Side-chain requirements of a minibinder against a Rhizobium DUF2591 protein

The surface that the binder covers on its target, a DUF2591 domain-containing protein from Rhizobium, comprises the edge of a β-sheet, the adjoining sheet face and a neighbouring helix. All structures and effects on binding described here come from computation rather than experiment.

Target sequence: MNIVDVIKDLNSANEGTRVLDEQLAQLLGWARRTKSLSDVSKGEKKAKEPWHSGDSPDPRKVPFYTSNLGHAFQFAEELCPRARLGSSWEDRRGSARINDDRYVQAATPQIALCIAALMTAMRGGLFSQPSS

Starting minibinder, 87 residues: MAELEVGDYRLRLHVRRLGENRWLVLIEVVNPDDGTEVSFPIDVEYDPDGESRRFFLWKDDEDAIEVLSEVLIHDEVREAIREEAGI

Structure prediction before any mutation:
Amino acid sequence: MNIVDVIKDLNSANEGTRVLDEQLAQLLGWARRTKSLSDVSKGEKKAKEPWHSGDSPDPRKVPFYTSNLGHAFQFAEELCPRARLGSSWEDRRGSARINDDRYVQAATPQIALCIAALMTAMRGGLFSQPSS
Amino acid sequence: MAELEVGDYRLRLHVRRLGENRWLVLIEVVNPDDGTEVSFPIDVEYDPDGESRRFFLWKDDEDAIEVLSEVLIHDEVREAIREEAGI
């Protein structure tokens, strides 16, 4: 799964979809539920767990990030926990703004906010390389 | 001031101009069961060149986001704000 391809799909979407929601959830570590099943109780002594290549989480448990605005804010806050997050309705589309960055526009406020969060996280290096 | 009902919410909208193309809107939500009122601010921007209006919700309080997102999705709410603001 390529983050740039997810952003392209979000930009092309006319509405939220569960496929997009699942892709966003995977970026937030939904493939890490095996960590919650670990009874080892070792906690998180390692720097970061690697991304799992396993199946996506049960789609029925995935938040509706691309169609529910509150869920979209949860997605953005997870990626950008100290940022000021804004989303808006424009006439026939949505927009979003993180801090004082340029507006991001998309078909809906939810999609715009998800894109803005991904782009901001990429600039911060979250997805481009393991960091300490 | 405008009054309207959308979904399960009774709303009062107070629109105040902040600048040439900027407005503050206080959205009063009235609880029908006990009559309590909670007000939520949003920013409204108007771009006359593109003839676009932005009804901005900034993350501040999770309860506010939940209520405001259910309110602002309604065309009737945004239209009432446009009429009060004259945009």

The binder's fifth strand and the following loop pair with the sheet edge, Phe55, Leu57 and Lys59 forming backbone hydrogen bonds with target Trp89, Ser87 and Leu85, respectively. Its first helix lies against target Leu69 and Phe73. Each step makes replacements in the current lead, the best binder so far.

Introducing Arg53Ala greatly increases predicted affinity. This strand position gives up a salt bridge with target Asp91, and the alanine only grazes the surface, while binder Arg54 gains contact with target Ser88. The contacts do not readily explain so large a gain. The variant becomes the current lead.

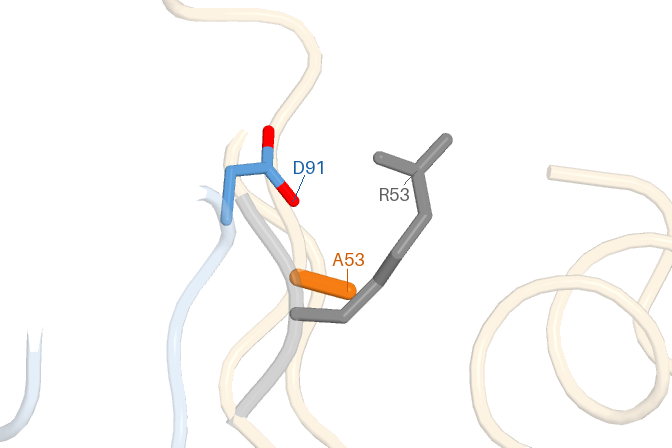
Arg53Ala beside target Asp91, with the old side chain in gray, the new in orange and the target in blue. Here and below, any dashes link polar atoms that lie close in one sampled model; some don't hold up in repeat predictions, and the text doesn't count them.

Compared with the current lead, Arg54Tyr + Ile73Leu produces much looser modelled binding. On the strand, tyrosine still meets target Glu90 and Tyr103 but cannot replace arginine's salt bridge to Glu90. That loss may outweigh the new contact between helix residue Leu73 and target Trp89, and the pair is discarded.

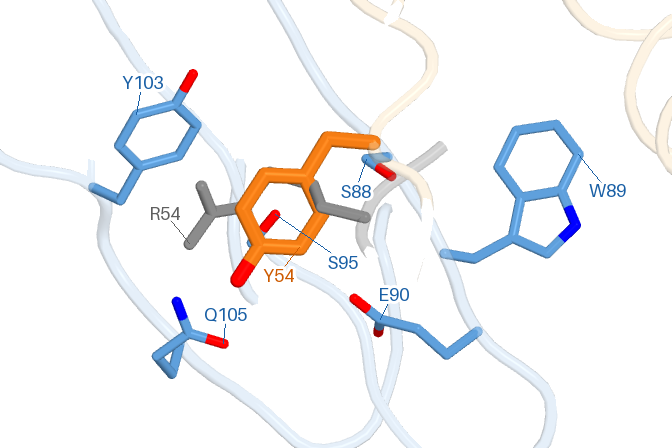
Arg54Tyr among target Ser88, Glu90 and Tyr103.

The predicted effect of His14Phe + Phe56Thr is roughly neutral. Position 14, on the second strand, has no stable target contact either way. Phe56 spreads across target Gly86, Ser87, Ser88, Arg97 and Tyr103, whereas threonine touches Gly86 and hydrogen bonds to Ser88, perhaps offsetting the lost coverage. The current lead stands.

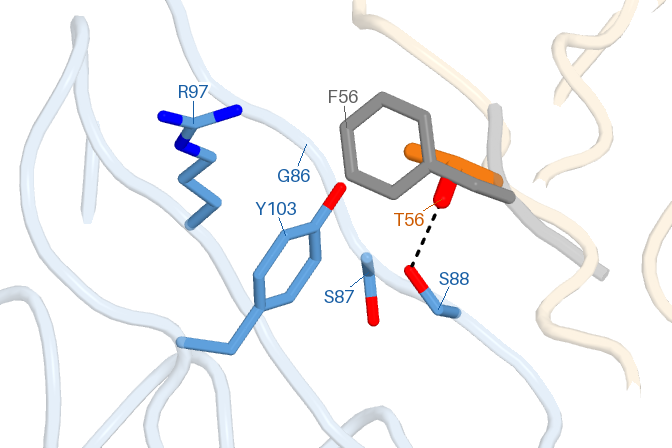
Phe56Thr over target Gly86, Ser88 and Tyr103.

After Phe56His + Leu72Pro, computed affinity is far lower. Histidine preserves most of the ring's contacts, but proline removes the contact of position 72 with target Trp89. Lacking an amide hydrogen, it probably also disturbs the binder's first helix. Neither replacement is kept.

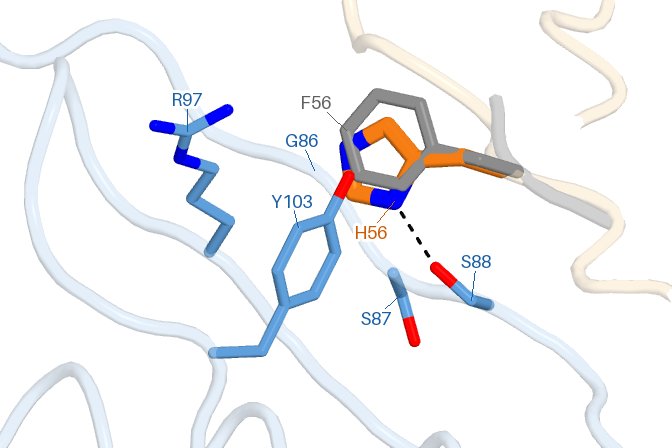
Phe56His near target Ser87, Ser88 and Tyr103.

With Trp58Glu + Ser69Met in place, the binder is expected to bind far worse. Originally, strand residue Trp58 covers target Arg84, Leu85 and Gly86, and helix residue Ser69 touches target Leu69 and Trp89. The variant cannot be placed reliably, so the loss of the broad indole is only a tentative explanation. The pair is dropped.

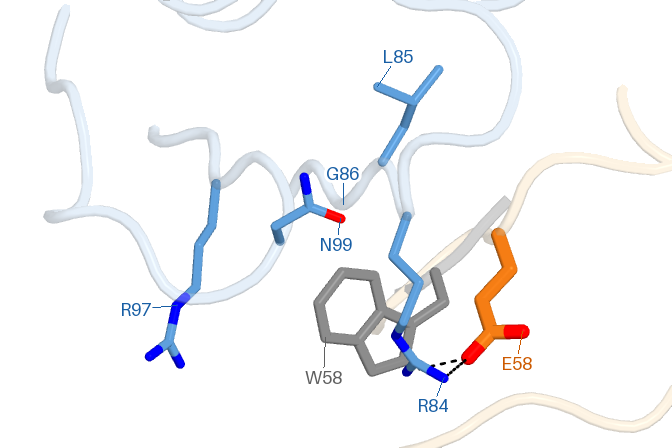
Trp58Glu with target Arg84, Leu85 and Gly86.

Introducing Phe55Leu + Phe56Ser decreases predicted affinity. Leu55 maintains the backbone bond to target Trp89, while Ser56 exchanges all of the ring's packing for a hydrogen bond to target Ser88. Smaller side chains presumably bury less of the sheet, and the current lead is retained.

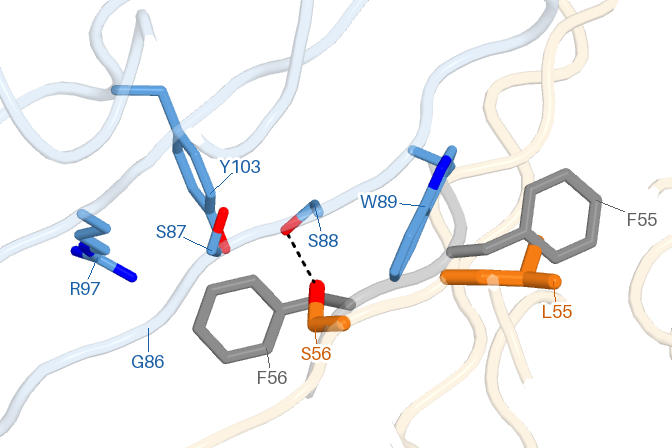
Phe55Leu + Phe56Ser along target Ser87, Ser88 and Trp89.

Relative to the current lead, Leu57Val + Arg82Leu gives looser computed binding. Valine preserves strand pairing but no longer reaches target Phe73 and Trp89, and position 82, in the second helix, loses its salt bridge with target Asp91. Either loss could be responsible, and both replacements are set aside.

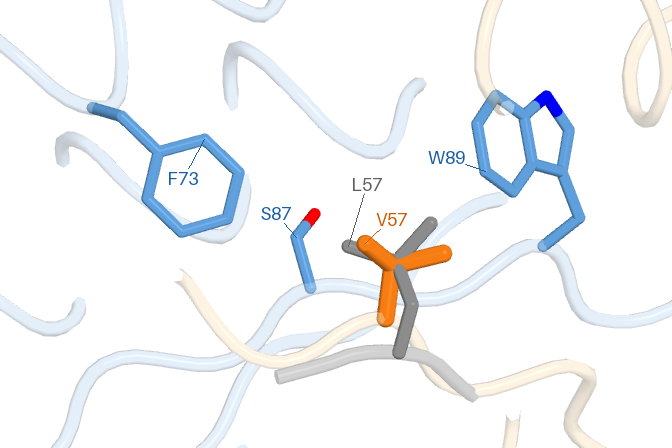
Leu57Val near target Phe73, Ser87 and Trp89.

The effect of Ser69Gln + Leu72Met on modelled binding is positive. The longer glutamine hydrogen bonds to the backbone of target Leu69, while methionine maintains contact with target Trp89, against which binder Phe55 now also rests. Polar reach and flexible packing may both contribute. The pair is carried forward.

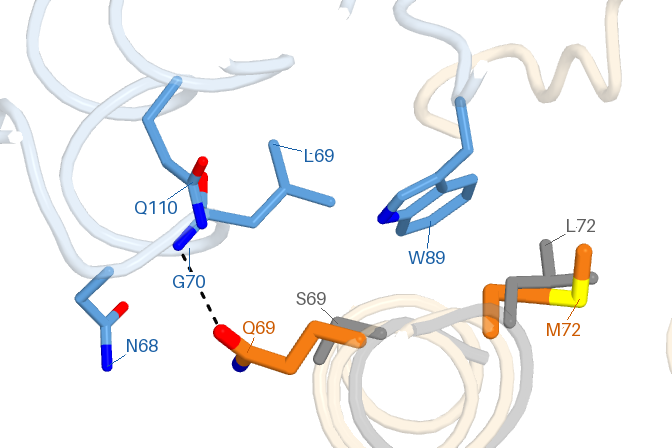
Ser69Gln + Leu72Met facing target Asn68, Leu69 and Trp89.

After Ala53Lys + Trp58Asp, predicted affinity is much lower. No dependable binding arrangement emerges, so the new contacts are unknown. The pair restores a long cation at position 53 and again substitutes an acid for the indole, either of which might be costly. It is not adopted.

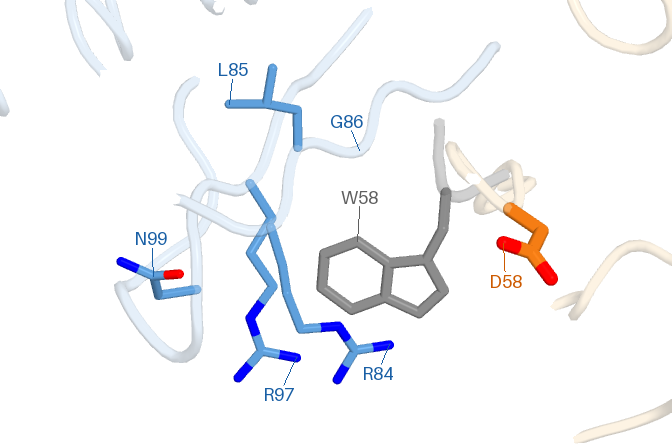
Trp58Asp, laid onto the earlier design's pose, near target Arg84, Leu85 and Gly86.

Carrying Arg54Tyr + Phe56Tyr, the binder is predicted to bind much less well. Tyr56 covers the same target residues as phenylalanine, but Tyr54 again forfeits the salt bridge to target Glu90. This suggests that the charge pair matters, although the added hydroxyl at position 56 may also carry a cost. The current lead stays.

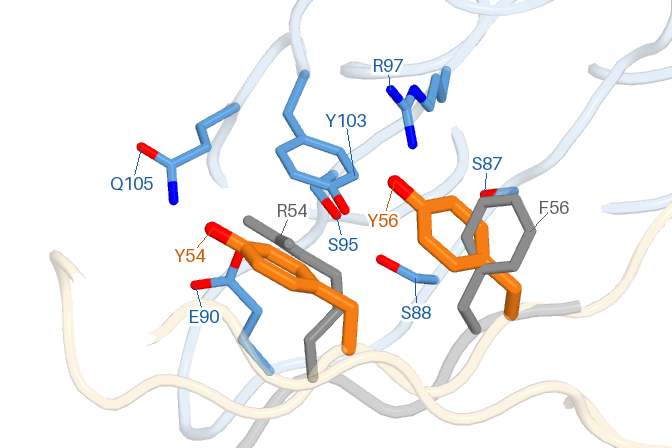
Arg54Tyr + Phe56Tyr among target Glu90, Arg97 and Tyr103.

Introducing Phe56Asn + Met72Phe sharply decreases computed affinity. Asparagine, like serine, hydrogen bonds to target Ser88 without packing against the sheet, while Phe72 still contacts target Trp89. Lost coverage is a plausible cause, though the rigid ring in the helix could contribute. Both are discarded.

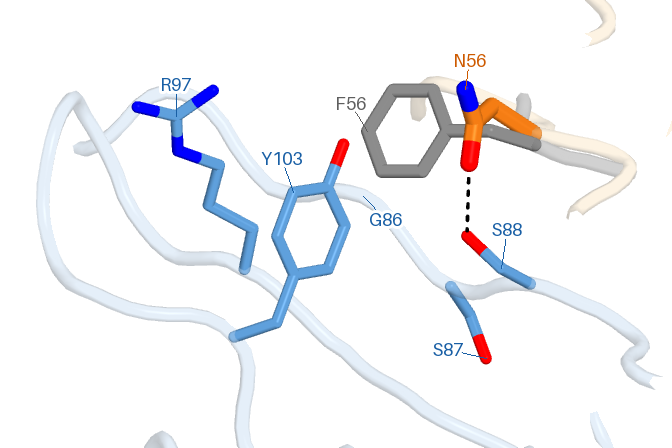
Phe56Asn over target Ser88, Arg97 and Tyr103.

Against the current lead, Ser52Ala + Lys59Asp produces about equivalent predicted binding. Strand position 52 is peripheral. Asp59 replaces a salt bridge to target Glu77 with a nearby like charge, yet keeps the backbone bond to target Leu85 and contact with target Phe73, which seem to matter more than charge here. The pair is not carried forward.

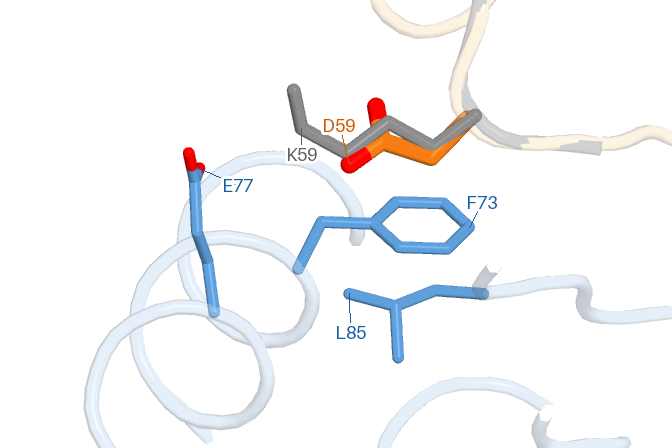
Lys59Asp beside target Phe73, Glu77 and Leu85.

The modelled effect of Phe56Tyr + Lys59Arg is strongly negative. Arginine retains lysine's interactions, and tyrosine adds hydrogen bonds to the target backbone at Gly86 and Arg97. Although binder Leu57 loses touch with target Phe73, the contacts offer no clear reason for such a decline. The current lead is unchanged.

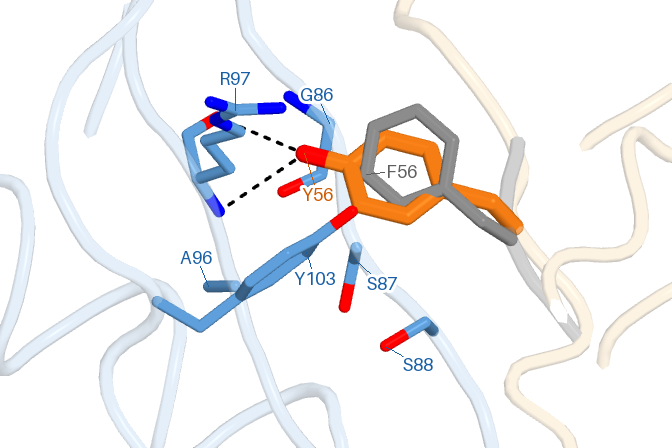
Phe56Tyr near target Gly86, Arg97 and Tyr103.

After Ala53His + Ile65Met, expected affinity is lower. Histidine only brushes the target, and Met65, in the first helix, meets target Leu69 and Phe73 as isoleucine does. Binder Phe55 no longer rests against target Trp89, possibly because the added bulk shifts the fit. Neither replacement is retained.

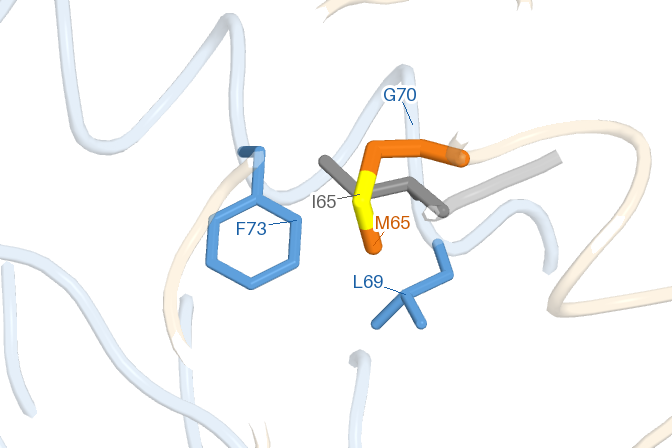
Ile65Met against target Leu69, Gly70 and Phe73.

With Glu62Thr + Ile73Asp in place, the binder is predicted to bind better. Loop position 62 makes no lasting target contact in either form. In the helix, Asp73 hydrogen bonds to target Trp89, presumably through the indole NH, where isoleucine scarcely made contact. Binder Leu68 also reaches Trp89, and Gln69 gains a bond to the backbone of target Ser67. These contacts point to Asp73, although it is not tested alone. The variant becomes the current lead.

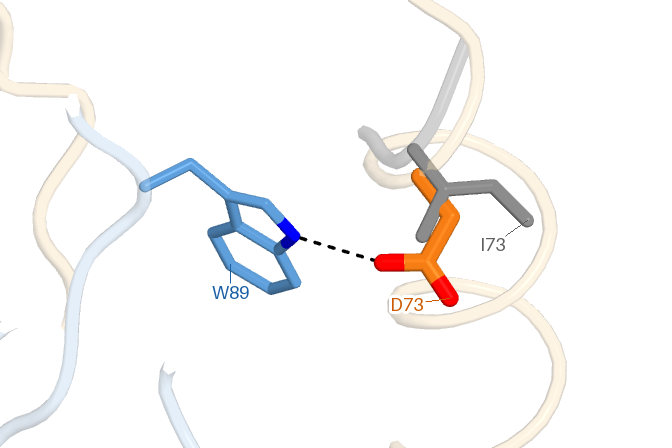
Ile73Asp beside target Trp89.

Introducing Phe56Gln + Gln69Phe greatly decreases predicted affinity. Gln56 bonds to the backbone of target Ser87 but loses target Tyr103. Phe69 touches target Leu69, Trp89 and Gln110, yet cannot make glutamine's hydrogen bonds to the target backbone. Both exchanges may suit their surroundings poorly, and the pair is dropped.

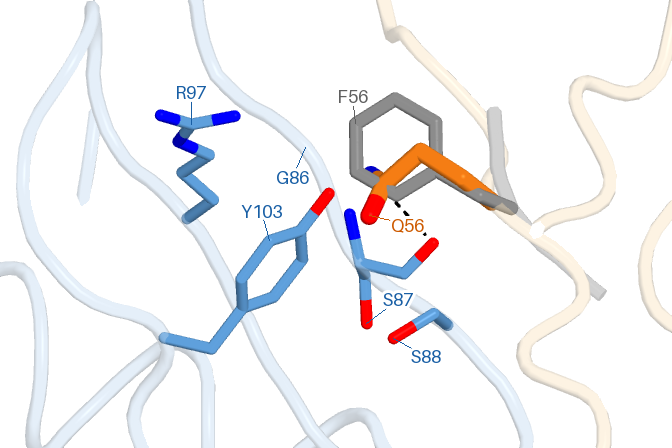
Phe56Gln over target Ser87, Ser88 and Tyr103.

The best design overall carries Arg53Ala + Glu62Thr + Ser69Gln + Leu72Met + Ile73Asp. It has a confidently modelled interface and is predicted to bind far better than the starting design.

Final sequence: MAELEVGDYRLRLHVRRLGENRWLVLIEVVNPDDGTEVSFPIDVEYDPDGESARFFLWKDDTDAIEVLQEVMDHDEVREAIREEAGI

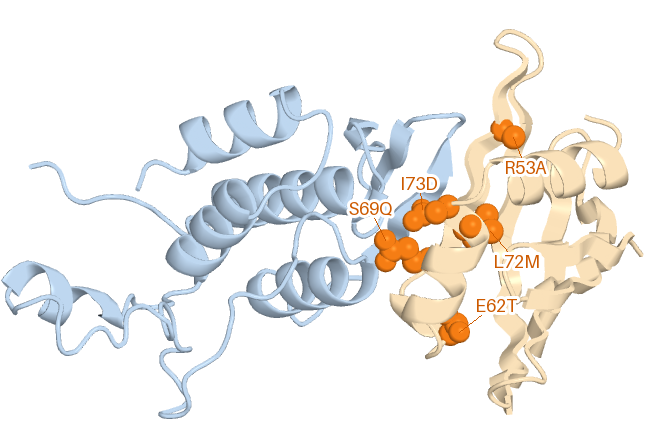
The final complex, with the target pale blue, the binder pale orange and side chains that differ from the start as orange spheres.

The predictions favor a binder whose residues 55, 57 and 59 pair with the target's sheet edge through the backbone. Along that strand they favor a small residue at 53, the only replacement tested alone, arginine at 54 opposite target Glu90, leucine at 57, and broad rings at 56 and 58 over the sheet, although threonine appears tolerable at 56. In the helices they favor glutamine at 69 to reach the target backbone, flexible methionine at 72 and a hydrogen bond acceptor at 73 around target Trp89, and arginine at 82 opposite target Asp91. Charge at 59 appears to matter little. With the caution that paired replacements obscure individual effects, the predictions argue against bulk at 53, tyrosine at 54, tyrosine or most other polar residues at 56, acids at 58, proline within the first helix, and large nonpolar side chains at 69.